The binder, a nanobody, covers a largely hydrophobic patch on a parvulin-like PPIase, bordered by exposed loop backbone and a helix bearing a proline and an arginine. CDR3 occupies the patch, while CDR2 and framework residues meet its surroundings.

Target sequence: MPSNKEAGFRNNTHREHTMAQAQARHILVEDEALCNELKTKIVGGEDFADVAREHSTCPSARSGGDLGSFGPGQMVPEFDTVVFSAELNEVQGPVKTQFGYHLIEVTSRSD

Starting binder: QVQLVETGGGLVQPGGSLRLSCAASGFSVDLKNMGWARQVPGKGLEWVSRIAKSGTTDYQDSVKGRFTISRDNAKSTVYLQMNSLKPEDTAVYYCAKLSGKHFLGNNLWGQGTQVTVSS

All structures and outcomes here come from computed predictions of the interface, not from measurements. Numbering is sequential along each chain, not an antibody scheme. Each round makes replacements in the incumbent, the best binder so far.

## Round 1: S99G+F103I

In CDR3, S99 grazes target Q74, and F103 rests against target F99. The S99G+F103I variant should bind far less tightly than the incumbent. No reliable pose emerges. Added flexibility or lost aromatic packing could be responsible.

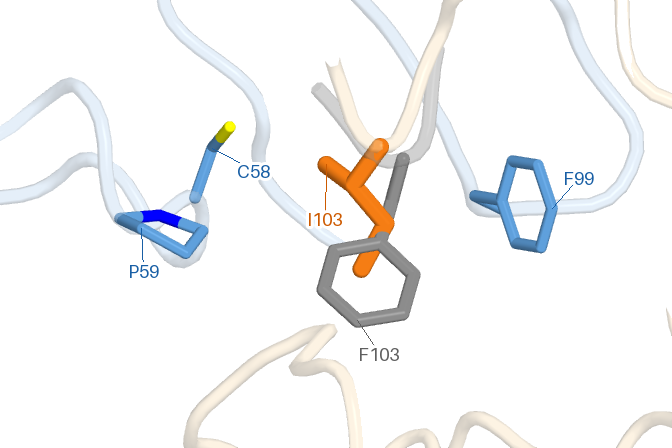
F103I near target C58, P59 and F99, with the old side chain gray, the new orange and target residues blue. The close-ups each come from a single predicted structure, whose polar contacts are dashed; the description keeps to bonds found in a majority of the models.

## Round 2: N106D

CDR3 residue N106 hydrogen-bonds to the target backbone at G73, Q74 and M75. Scoring N106D suggests much poorer binding. The complex is uncertain, but this loop plausibly prefers a compact, neutral hydrogen-bond donor to a carboxylate.

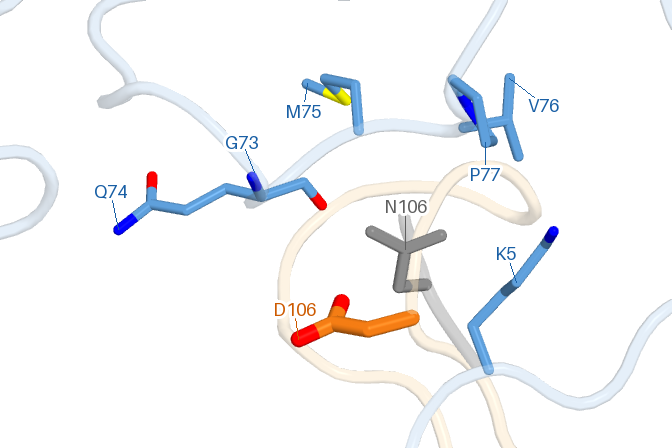
N106D overlaid on the incumbent's pose, near target G73, Q74 and M75.

## Round 3: T56S+S99N

T56 in CDR2 has no stable target contact, and S99 only brushes target Q74. By the model's reckoning, T56S+S99N is a stronger binder, and it becomes the incumbent. N99 hydrogen-bonds to the backbone of target Q74, while binder N106 loses its bond to target G73. The new bond may explain the gain, though neither replacement is tested alone.

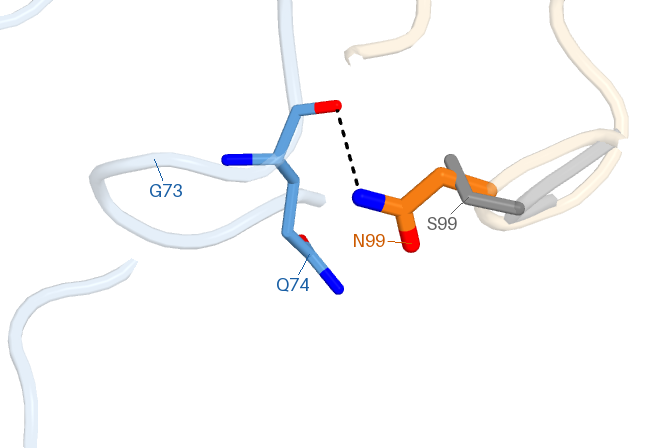
S99N beside target G73 and Q74.

## Round 4: D58N

D58 in CDR2 forms a salt bridge with target R62. The D58N variant is expected to bind far less tightly. It cannot be placed reliably. Since asparagine preserves the size, lost charge is the likely cause.

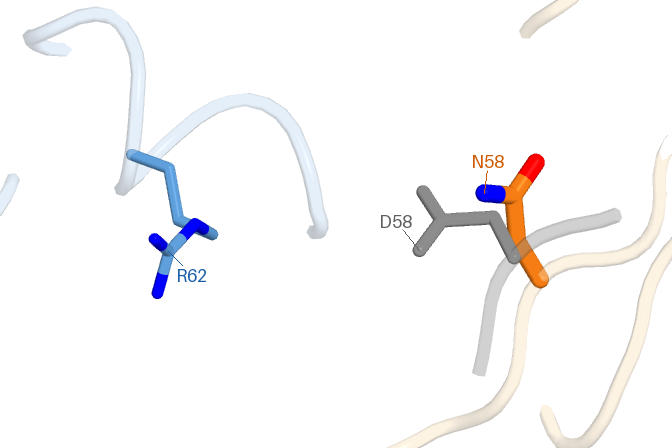
D58N beside target R62.

## Round 5: G105K

G105 in CDR3 lightly contacts target Q74, M75 and V76. Scoring G105K suggests much weaker binding. No convincing pose results, perhaps because lysine crowds the target loop or disfavors a turn that glycine allows.

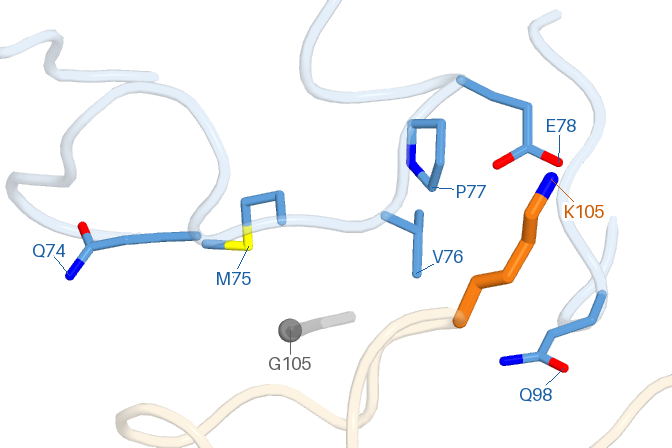
G105K overlaid on the incumbent's pose, near target Q74, M75 and V76.

## Round 6: H102Y

The binder's H102, in CDR3, lies against target L67 and M75 and hydrogen-bonds to the L67 backbone. By the model's reckoning, H102Y is a far weaker binder. Its placement is unresolved, and the longer tyrosine may not fit where histidine does.

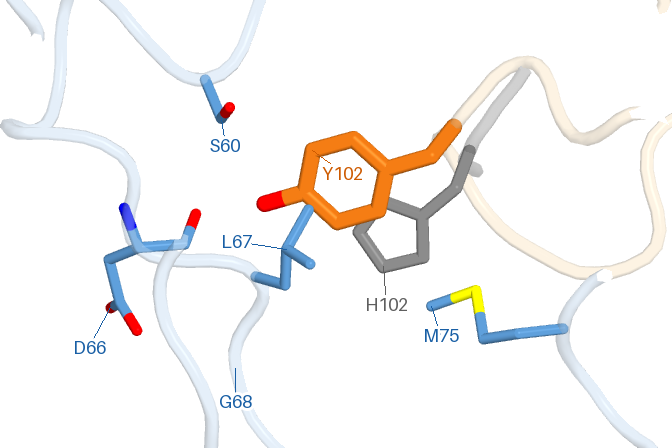
Binder H102Y overlaid on the incumbent's pose, near target L67 and M75.

## Round 7: Y59P+N106W

The backbone of Y59, in CDR2, hydrogen-bonds to target R62, and that of N106 to target Q74. The Y59P+N106W variant should bind much less tightly. The model finds no dependable pose. Proline could distort CDR2, tryptophan could crowd the target loop, or both.

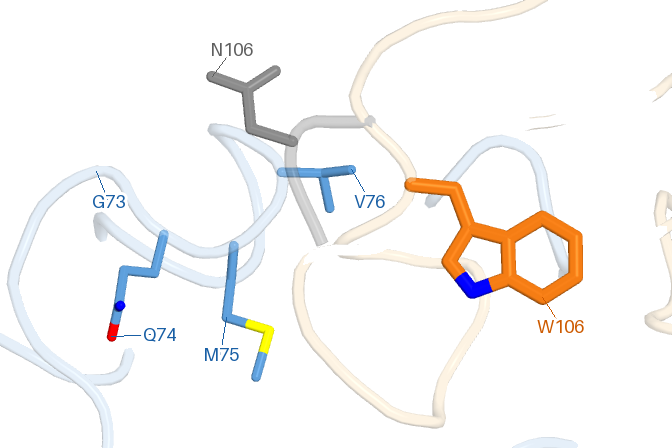
N106W overlaid on the incumbent's pose, near target G73 through V76.

## Round 8: R50M

R50 in CDR2 sits against target P59. Scoring R50M suggests better binding, and the replacement is carried forward. M50 keeps that contact, although binder H102 loses its hydrogen bond to target L67. An uncharged chain may suit the proline ring, but the contacts show no clear cause.

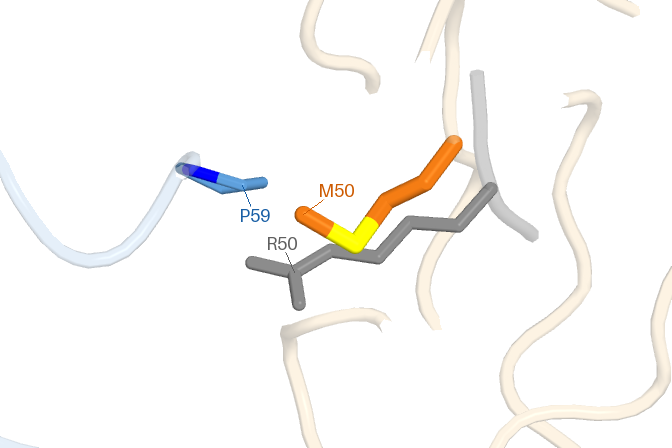
R50M beside target P59.

## Round 9: Y59F+L104K

Y59 bonds through its backbone to target R62. L104 in CDR3 nestles among target H26, L67, F79, F99 and H102, with a backbone hydrogen bond to target V76. The model rates Y59F+L104K a far weaker binder. No pose is trustworthy. Burying lysine's charge in a hydrophobic pocket seems costly, though the two effects are not separated.

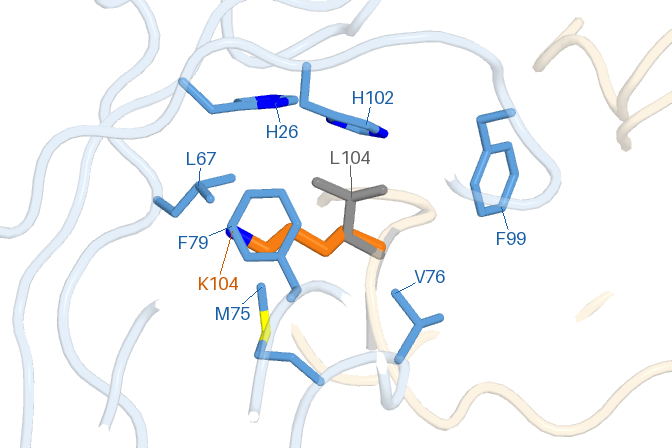
L104K overlaid on the incumbent's pose, among target H26, L67, F79 and F99.

## Round 10: L104I

The pocket residue L104 now changes alone, to its isomer. The L104I variant should bind more tightly, and it becomes the incumbent. I104 keeps the backbone bond and exchanges target L67 for M75 among its neighbors, while binder K43 picks up contact with target E30. Branching nearer the backbone may fit the pocket better.

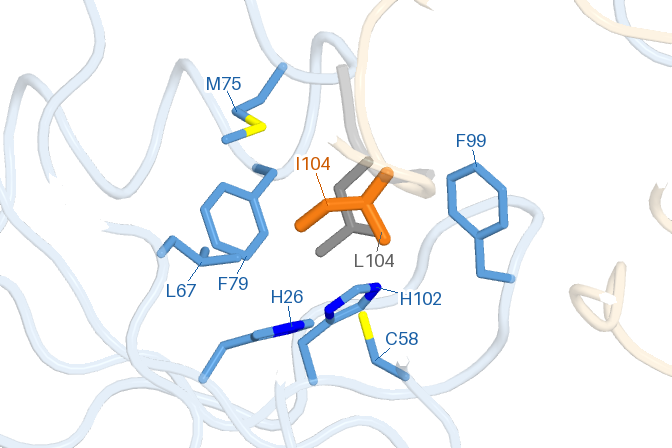
L104I among target H26, L67, M75, F79 and F99.

## Round 11: M50R+A52E

In CDR2, M50 leans on target P59, while A52 has no lasting contact. Scoring M50R+A52E suggests better binding, so both are kept. R50 only skims the proline, and E52 finds no steady partner. Binder H102 regains its bond to target L67, and I104 gains target L67 but loses target H102. The benefit may be indirect and cannot be assigned to either replacement.

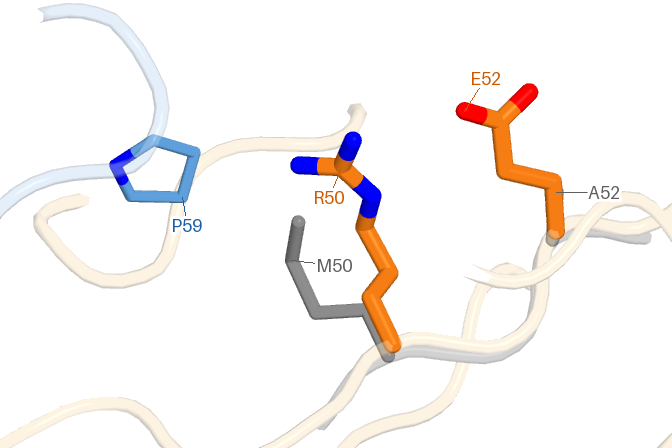
M50R+A52E with target P59.

## Round 12: N106M

N106 shares a backbone hydrogen bond with target Q74. By the model's reckoning, N106M is a much weaker binder. It yields no settled pose. Although the bond needs no particular side chain, the small, neutral amide may help shape CDR3 to make it.

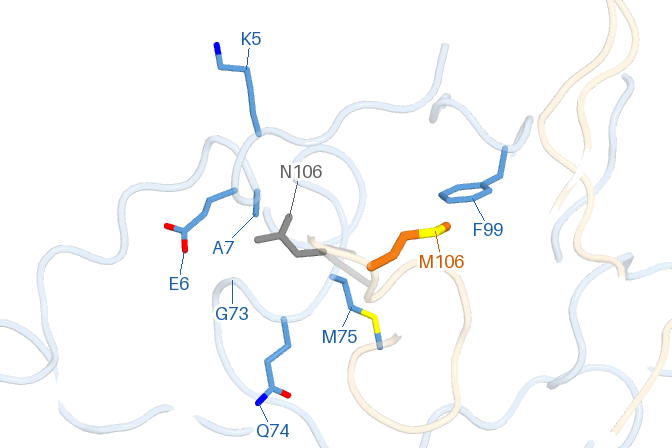
N106M overlaid on the incumbent's pose, near target G73, Q74 and M75.

## Round 13: D58Y

D58 pairs with the positive charge of target R62. The D58Y variant should bind far less tightly. Y58 makes no stable contact, and binder Y59 loses its bond to the same arginine, although I104 regains target H102. Losing both links probably loosens the hold of CDR2.

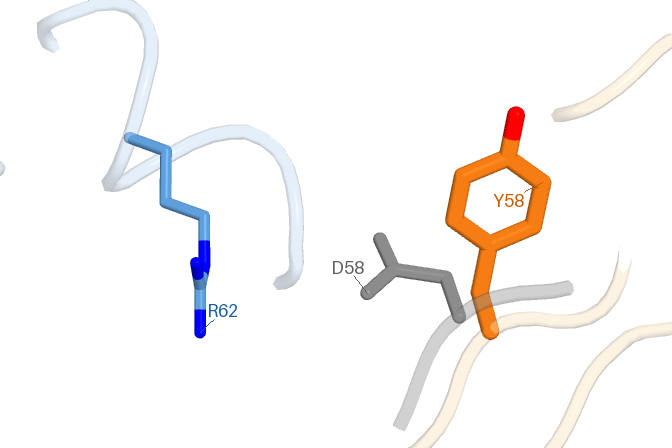
D58Y beside target R62.

## Round 14: D58Q+F103Y

D58 holds the salt bridge to target R62, and F103 now rests on target P59. Scoring D58Q+F103Y suggests much poorer binding. The geometry is undetermined. Lost charge may suffice as an explanation, leaving tyrosine's effect unknown.

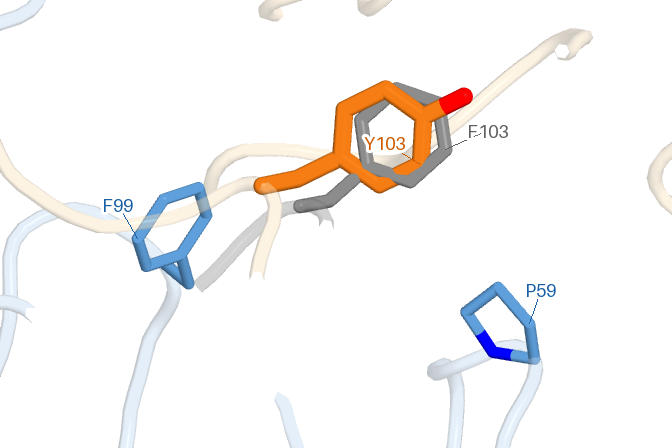
F103Y overlaid on the incumbent's pose, near target P59 and F99.

## Round 15: I104L

I104 contacts target H26, L67, M75, F79 and F99. By the model's reckoning, the I104L reversion is a weaker binder. Leucine keeps the backbone bond to target V76 and touches target H102, but loses target L67 and M75. This again points to a better fit for isoleucine.

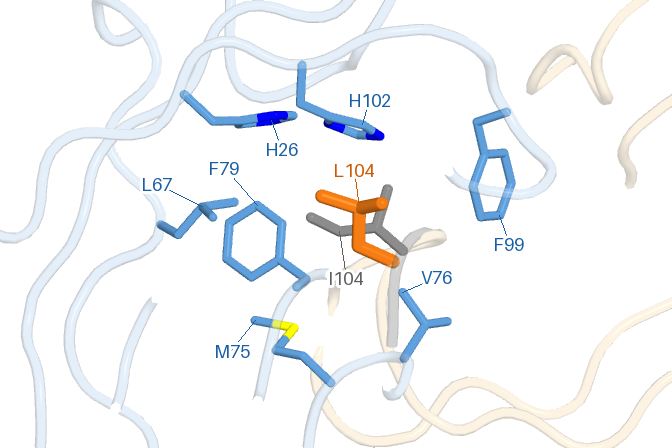
I104L among target H26, L67, M75, F79 and F99.

## Round 16: R50L+D58N

R50 grazes target P59, and D58 pairs with target R62. The R50L+D58N variant should bind less tightly. L50 settles against the proline, and N58 keeps only a hydrogen bond to the arginine. Binder G44 and H102 lose their bonds to target E30 and L67, while binder K64 no longer sits near the like-charged target R62. Leucine's packing might explain why the penalty is milder than for D58N alone, but the backgrounds differ.

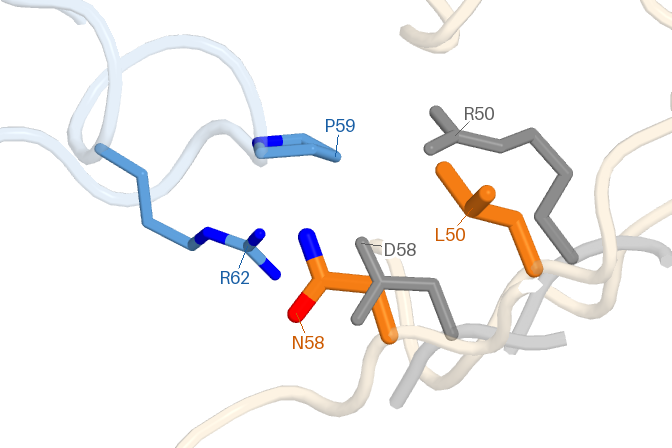
R50L+D58N beside target P59 and R62.

## Round 17: L108V

L108 in CDR3 has only a glancing contact with target N4. Scoring L108V suggests essentially unchanged binding, and the incumbent stays. V108 has no persistent contact, so the original one probably contributes little.

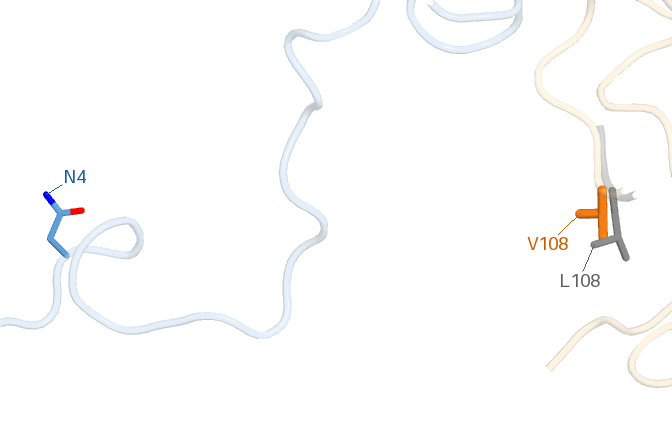
L108V near target N4.

## What the predictions favor

The best design, from round 11, carries A52E+T56S+S99N+L104I. It has a confidently modelled interface and is predicted to bind far better than the start.

Final binder: QVQLVETGGGLVQPGGSLRLSCAASGFSVDLKNMGWARQVPGKGLEWVSRIEKSGSTDYQDSVKGRFTISRDNAKSTVYLQMNSLKPEDTAVYYCAKLNGKHFIGNNLWGQGTQVTVSS

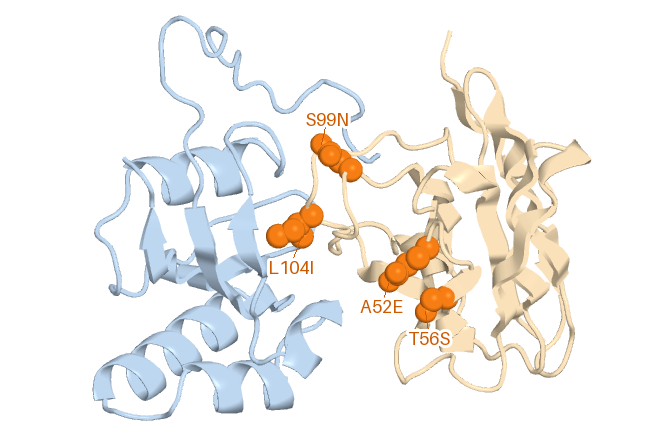
The final complex, with the target pale blue, the binder pale orange and side chains differing from the start as orange spheres.

The predictions favor a hydrophobic residue at binder position 104, isoleucine over leucine, in the pocket lined by target H26, L67, M75, F79 and F99. Around it they favor binder H102 against target L67, glycine at 105 and asparagine at 106 along the target backbone. Support for binder F103, N99, E52 and S56 comes only from paired replacements.

In CDR2, the preference is for negatively charged D58 opposite target R62, whereas position 50 accepts arginine or methionine. Framework residues L45, W47 and W109 add packing, and D61 a second salt bridge to target R62, though none is varied. The predictions argue against neutralizing binder position 58, putting larger side chains at 102, 105 or 106, or introducing an acid at 106 and, probably, a charge at 104.